# A nanobody against a bacterial Tudor domain protein

The surface covered by this nanobody combines short β-strands with adjoining loops, one of them rich in proline and glycine. It belongs to the hypervirulence associated TUDOR domain-containing protein of Enterobacterales.

Target sequence: MTFKLGDEVSWISSASGITKKKIGNVVDVIAPGVSVHKSKFKDDLDASTIPRKEESYVVCVGPRPGSRAKPKYYWPRVSALSLHKDK

Starting nanobody: EVQLVESGGGLVQAGGSLGLSCSASGLTVDYYNHGWYRQAPGKQREFVARINVPGVIQYADTVKGRFTISRDNAKNTVYLQMNSLKPEDTAVYYCSSWWIIDDAYWGQGTLVTVSS

The predicted pose of the binder on its target:
Amino acid sequence: MTFKLGDEVSWISSASGITKKKIGNVVDVIAPGVSVHKSKFKDDLDASTIPRKEESYVVCVGPRPGSRAKPKYYWPRVSALSLHKDK
Amino acid sequence: EVQLVESGGGLVQAGGSLGLSCSASGLTVDYYNHGWYRQAPGKQREFVARINVPGVIQYADTVKGRFTISRDNAKNTVYLQMNSLKPEDTAVYYCSSWWIIDDAYWGQGTLVTVSS
């Protein structure tokens, strides 16, 4: 399944033994074989830079409603992504 | 607390122009999706324009080429410039911002009346 800039996507993530559903917006599209280090969001990611063989996506998760926290950026596996909703 | 405050509505003659503003507080405009919607009396609310987090823009077919959505990060404001206005554009215009569609914030609305 492919996505485009601005798509709302969701996935399940596990961190520190906790499983959480994340929802965010696609903010960058990474071509097959291209390192995520080439993304304009490279400094916001805490992820491996090993290129993937398929098109992949940087996803921005905004702060919880009412929070002033900075957004967080992820590079989830494409197989974990689902389209959340169209607006 | 997040607040969206629309302004710029009013009475304008057909063929005229009007600029709407949506001033945001409690959120950073760059980190949210934003949309303009409108509702005429007795009609369902309809989509007008949207600018998403990466800056991709979409318009309803009925307003393409006449309306322009934009955002100004320094002023934390979203705009809707409306040109070549028609009487059928008469409606209350609402600004909406969302991170997740289910948790959208809405402004109070601003009335636009287009006289023939």

Nothing was measured; all structures and effects came from computational prediction. Nanobody numbering is sequential and follows no antibody scheme. The starting design, which had no reliable modelled pose, served as the first lead.

## 1. p.Trp98Arg

The p.Trp98Arg mutant looked like a large improvement in predicted binding. A defined complex emerged, in which CDR3 Arg98 formed a salt bridge with target Glu8. This charge pairing, unavailable to tryptophan, plausibly anchored the nanobody. The mutant became the current lead.

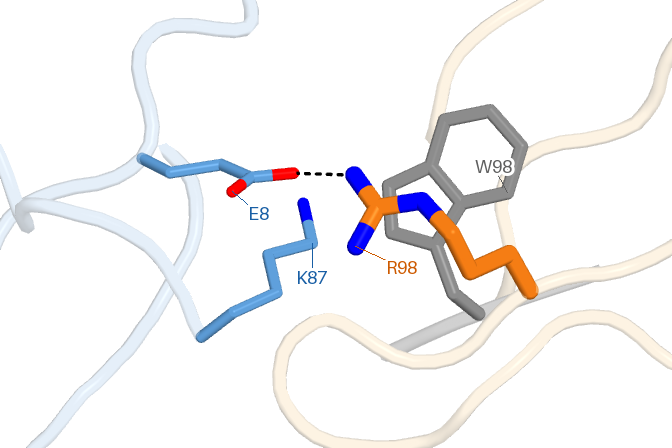
Mutation p.Trp98Arg with target Glu8 and Lys87, showing the old side chain in gray, the new in orange and target residues in blue. Throughout, dashed lines are the polar contacts of just the one model drawn; only those that persist from model to model count as bonds in the text.

## 2. p.Asn33Thr and p.Val53Ile

Together, p.Asn33Thr and p.Val53Ile were predicted to strongly disfavor complex formation. CDR1 Asn33 had grazed target Glu8, and CDR2 Val53 had rested against target Asn25. No reliable pose survived, whether because of the lost amide, the extra methylene or both.

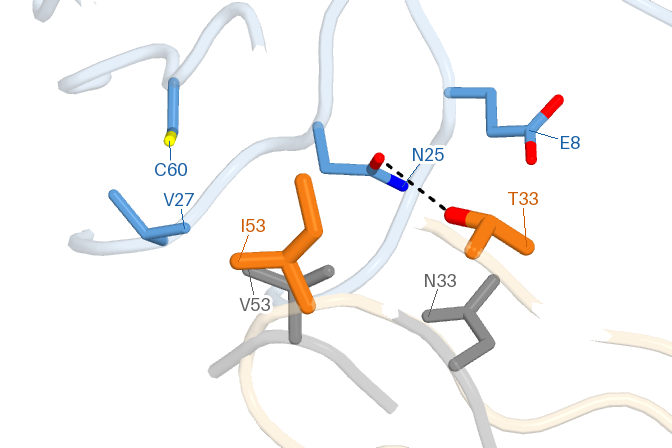
Mutations p.Asn33Thr and p.Val53Ile with target Glu8, Asn25, Val27 and Cys60.

## 3. p.Asn33Pro and p.Tyr105Trp

The mutations p.Asn33Pro and p.Tyr105Trp made a much looser predicted binder, with no settled orientation. Proline removed the amide near target Glu8 and constrained the backbone, while tryptophan enlarged a CDR3 ring that had lain against target Pro65. Either could have been responsible.

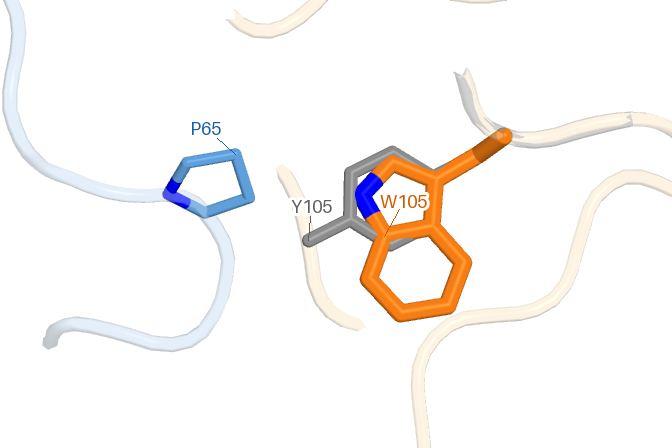
Mutation p.Tyr105Trp, overlaid on the earlier pose, with target Pro65.

## 4. p.Val56Met and p.Trp99Gln

The nanobody with p.Val56Met and p.Trp99Gln was expected to bind far less avidly than the current lead. CDR2 Val56 had contacted target Leu5. CDR3 Trp99 had covered target Pro63, Arg64 and Pro65, hydrogen-bonding to the backbone of Gly62 and Pro63. Losing that ring might explain why docking became uncertain, although methionine could have contributed.

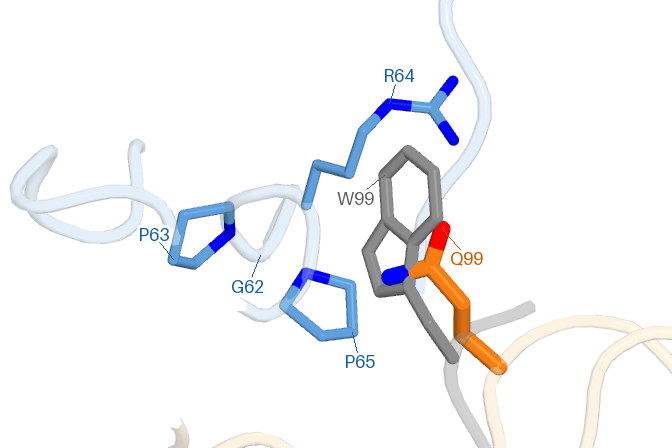
Mutation p.Trp99Gln, overlaid on the earlier pose, with target Gly62, Pro63, Arg64 and Pro65.

## 5. p.Tyr32Thr

With p.Tyr32Thr, predicted affinity fell sharply and the pose dissolved. CDR1 Tyr32 had hydrogen-bonded to the backbone of target Pro63 and leaned on Pro65. Threonine retained a hydroxyl but probably lacked the reach for these contacts.

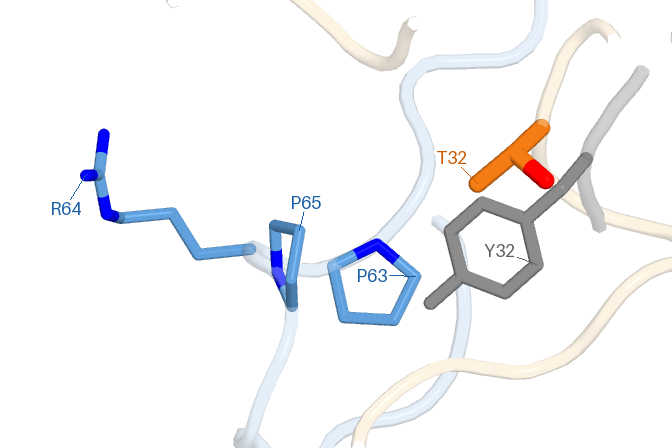
Mutation p.Tyr32Thr with target Pro63, Arg64 and Pro65.

## 6. p.Tyr32Glu and p.Asp102Asn

The p.Tyr32Glu and p.Asp102Asn mutant was dropped, its predicted binding far worse and its placement unresolved. Glutamate cannot ordinarily donate a hydrogen bond to a backbone carbonyl such as that of target Pro63. CDR3 Asp102 had only brushed target Pro65, but the effect of neutralizing it was not isolated.

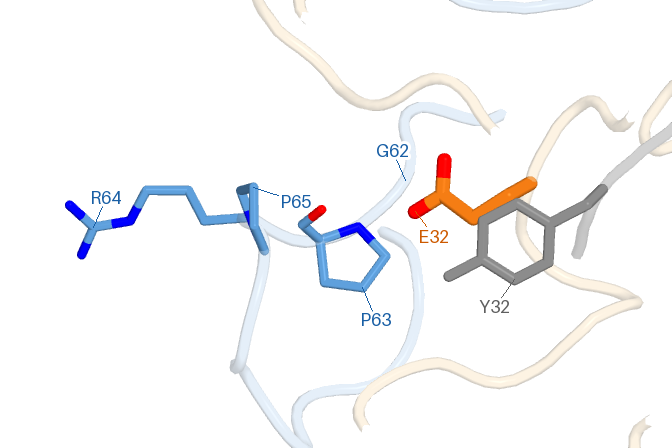
Mutation p.Tyr32Glu with target Gly62, Pro63, Arg64 and Pro65.

## 7. p.Tyr32Asp

The p.Tyr32Asp mutant looked like a long step backward in predicted binding. The nanobody again lacked a dependable pose. Although target Arg64 lay nearby, a short carboxylate seemed a poor substitute for tyrosine against backbone and proline rings.

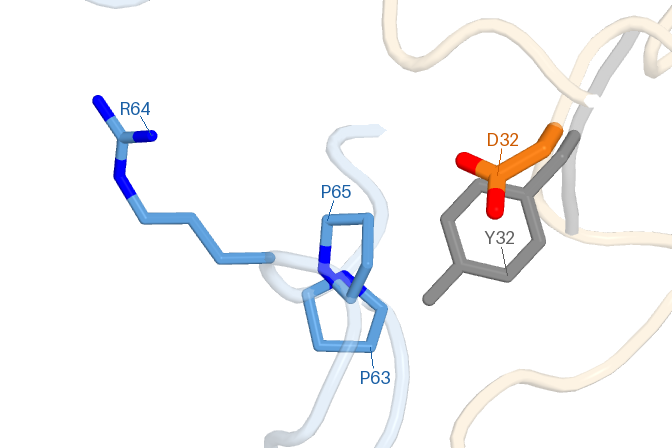
Mutation p.Tyr32Asp with target Pro63, Arg64 and Pro65.

## 8. p.Pro54Trp

In the model, p.Pro54Trp strongly disfavored complex formation. CDR2 Pro54 had nestled against target Leu5, Gly6 and Val27, whereas the mutant found no convincing placement. The indole may have been too large, or the loop may have needed proline's rigidity.

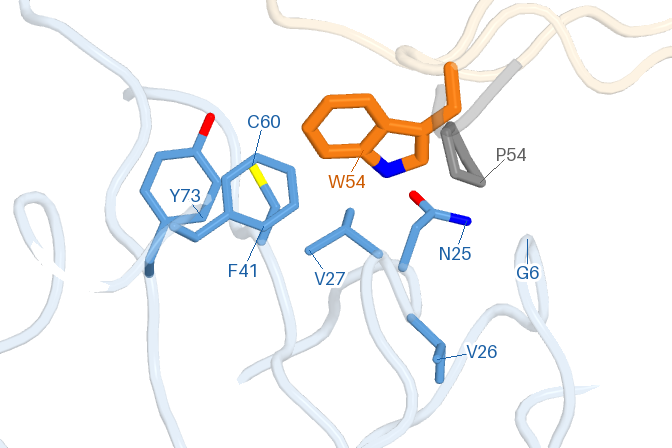
Mutation p.Pro54Trp with target Gly6, Asn25, Val26, Val27, Phe41, Cys60 and Tyr73.

## 9. p.Gly26Asp and p.Tyr31Arg

Combining p.Gly26Asp and p.Tyr31Arg gave a much looser predicted binder, without a defined pose. In CDR1, Gly26 had shared a main-chain hydrogen bond with target Gly66, and Tyr31 had contacted target Pro63 and Pro71. Both mutations put charge at uncharged contacts, and their effects could not be separated.

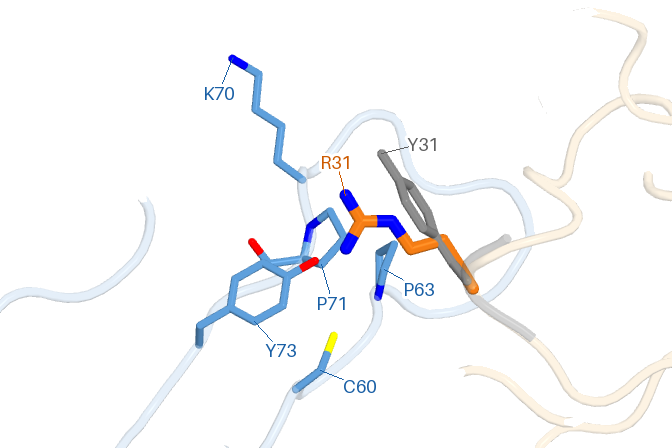
Mutation p.Tyr31Arg, overlaid on the earlier pose, with target Cys60, Pro63, Lys70, Pro71 and Tyr73.

## 10. p.Arg98Leu

The nanobody with p.Arg98Leu was expected to bind far less avidly than the current lead. The salt bridge to target Glu8 vanished, along with any trustworthy pose. Leucine, like the original tryptophan, offered no positive charge, supporting the inference that this ion pair anchored the complex.

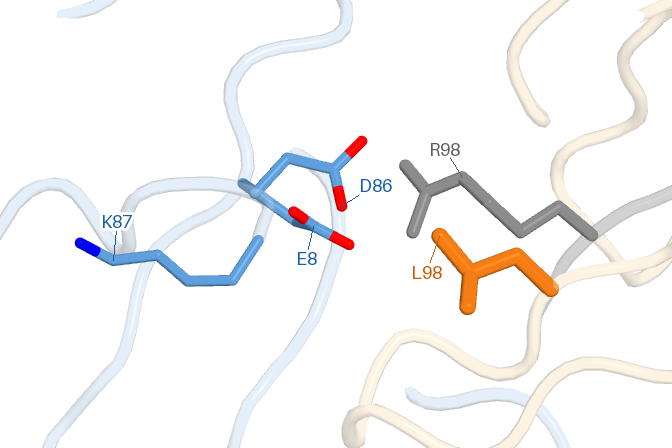
Mutation p.Arg98Leu with target Glu8, Asp86 and Lys87.

## 11. p.Trp99Tyr and p.Ile101Gly

With p.Trp99Tyr and p.Ile101Gly, predicted affinity improved. Tyr99 kept the hydrogen bond to target Gly62, lost that to Pro63, and lay along Gly62 through Pro65. Gly101 gave up isoleucine's contact with target Ile23 and merely skimmed His84 and Asp86. Smaller residues may have let CDR3 settle better, although this mutant could not apportion the credit. It became the current lead.

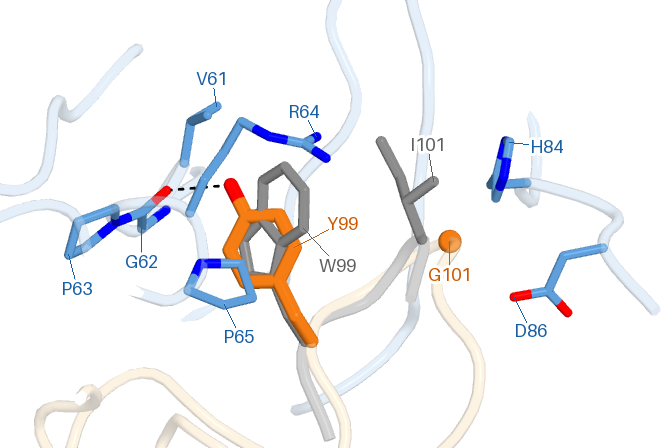
Mutations p.Trp99Tyr and p.Ile101Gly with target Val61 through Pro65, His84 and Asp86.

## 12. p.Gly101Leu

The p.Gly101Leu mutant was set aside, with much worse predicted binding. Leucine pressed against target Ile23 and His84, where glycine had hardly met the surface. Added contact thus did not explain the outcome; CDR3 perhaps benefited from glycine's small size or backbone freedom.

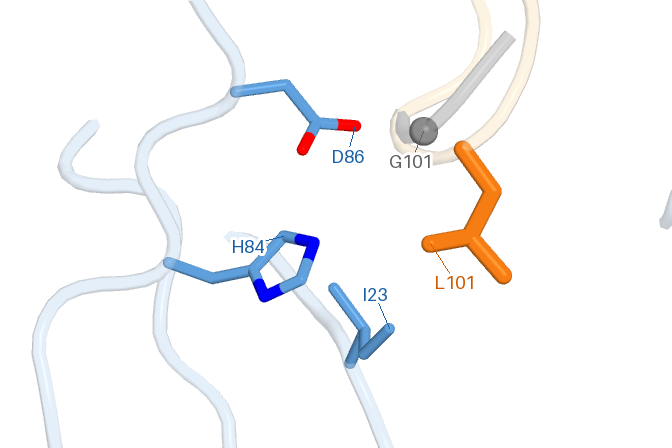
Mutation p.Gly101Leu with target Ile23, His84 and Asp86.

## 13. p.Pro54Tyr and p.Tyr105Val

The p.Pro54Tyr and p.Tyr105Val mutant looked like a major setback in predicted binding, and could not be reliably placed. A bulky ring again replaced proline beside target Leu5, Gly6 and Val27, while valine removed an aromatic partner of target Pro65. The result echoed p.Pro54Trp, but either mutation could have caused it.

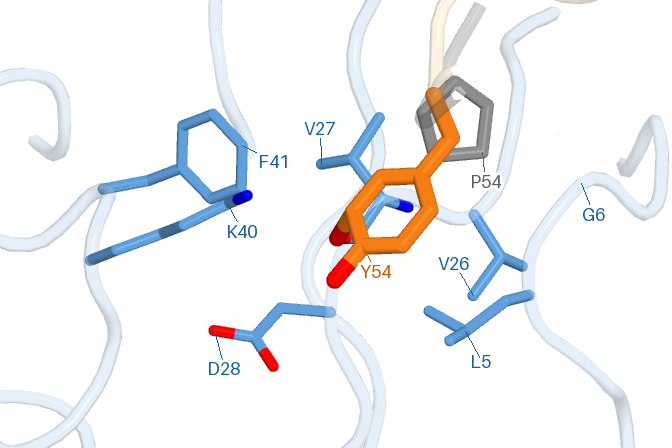
Mutation p.Pro54Tyr with target Leu5, Gly6, Val26, Val27, Asp28, Lys40 and Phe41.

## 14. p.Tyr32Gln and p.Asp103Phe

The pair p.Tyr32Gln and p.Asp103Phe left predicted complex formation about unchanged. Gln32 lost tyrosine's hydrogen bond and only grazed target Pro63 and Pro65. CDR3 Asp103 had brushed target Lys87, and Phe103 made no lasting contact. Nanobody Leu27, however, newly met Pro65, possibly compensating. Tyr32 was therefore replaceable in this background, perhaps because glutamine is neutral and longer than threonine. Neither mutation was retained.

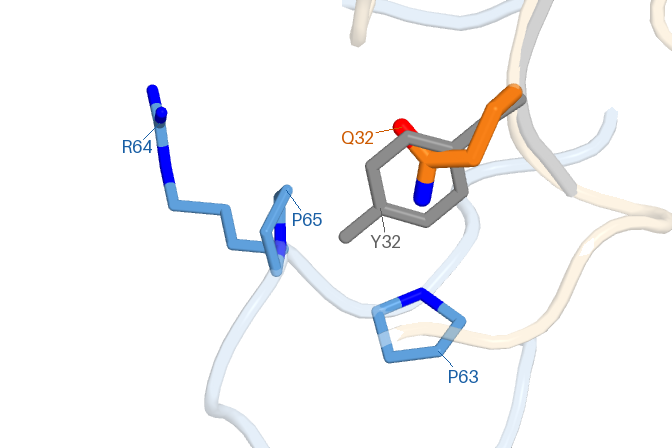
Mutation p.Tyr32Gln with target Pro63, Arg64 and Pro65.

## 15. p.Ile100Val

The p.Ile100Val mutation made the nanobody a much tighter predicted binder than the current lead. CDR3 Val100 preserved isoleucine's contacts with target Glu8, Ile23 and Gly24 and added Asn25. Shedding one methylene presumably allowed a closer fit against the strands. This mutant became the current lead.

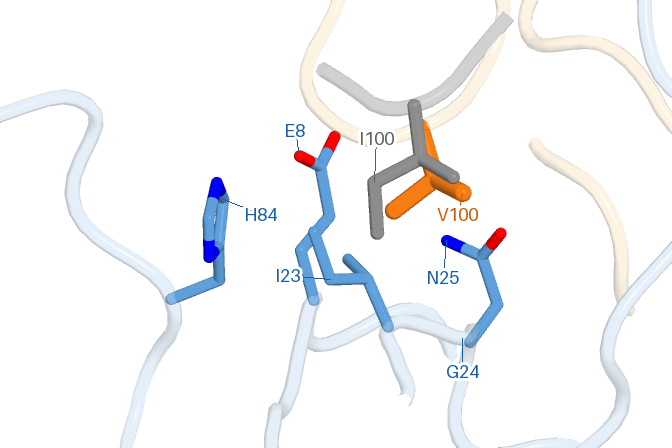
Mutation p.Ile100Val with target Glu8, Ile23, Gly24, Asn25 and His84.

## 16. p.Tyr99Trp

The nanobody with p.Tyr99Trp was expected to bind far less avidly than the current lead. Tryptophan covered the same target loop and regained the hydrogen bond to Pro63, but nanobody Tyr31 lost contact with target Cys60. The larger ring may have displaced its neighbors. This reversion isolated a preference for tyrosine in this background, and Tyr99 stayed.

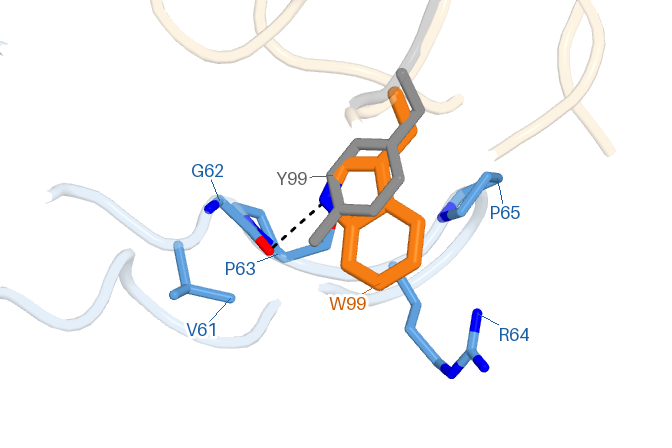
Mutation p.Tyr99Trp with target Val61, Gly62, Pro63, Arg64 and Pro65.

## What the predictions favored

The best design was mutant 15, carrying p.Trp98Arg, p.Trp99Tyr, p.Ile100Val and p.Ile101Gly. Its modelled interface was well defined, and its predicted binding far exceeded that of the start.

Final nanobody: EVQLVESGGGLVQAGGSLGLSCSASGLTVDYYNHGWYRQAPGKQREFVARINVPGVIQYADTVKGRFTISRDNAKNTVYLQMNSLKPEDTAVYYCSSRYVGDDAYWGQGTLVTVSS

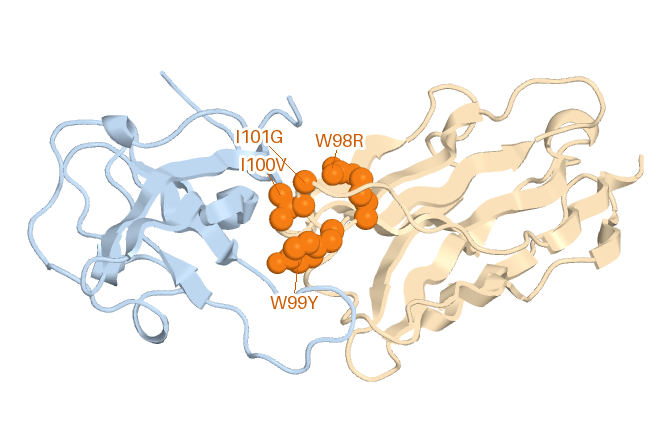
The final complex, with the target pale blue, the nanobody pale orange and side chains differing from the start as orange spheres.

The predictions favored a positive charge at nanobody position 98, facing target Glu8, which in the final model also hydrogen-bonded with Asn33 and the Gly101 backbone. The rest of this CDR3 segment did best with the smaller options: tyrosine over tryptophan at 99, valine over isoleucine at 100, and glycine over leucine at 101.

The target's Gly62 to Gly66 loop was met by the rings of nanobody Tyr31, Tyr32, Tyr99 and Tyr105, with Val2 and the Gly26 backbone alongside, although several of these were never tested singly. The patch around target Leu5, Val27 and Asn25 took compact nonpolar residues: nanobody Val53, Pro54 and Val56.

The predictions argued against hydrophobic residues at 98, large aromatics at 54, and threonine or acidic residues at 32. Within CDR3, they favored charge complementarity and a close fit over added bulk.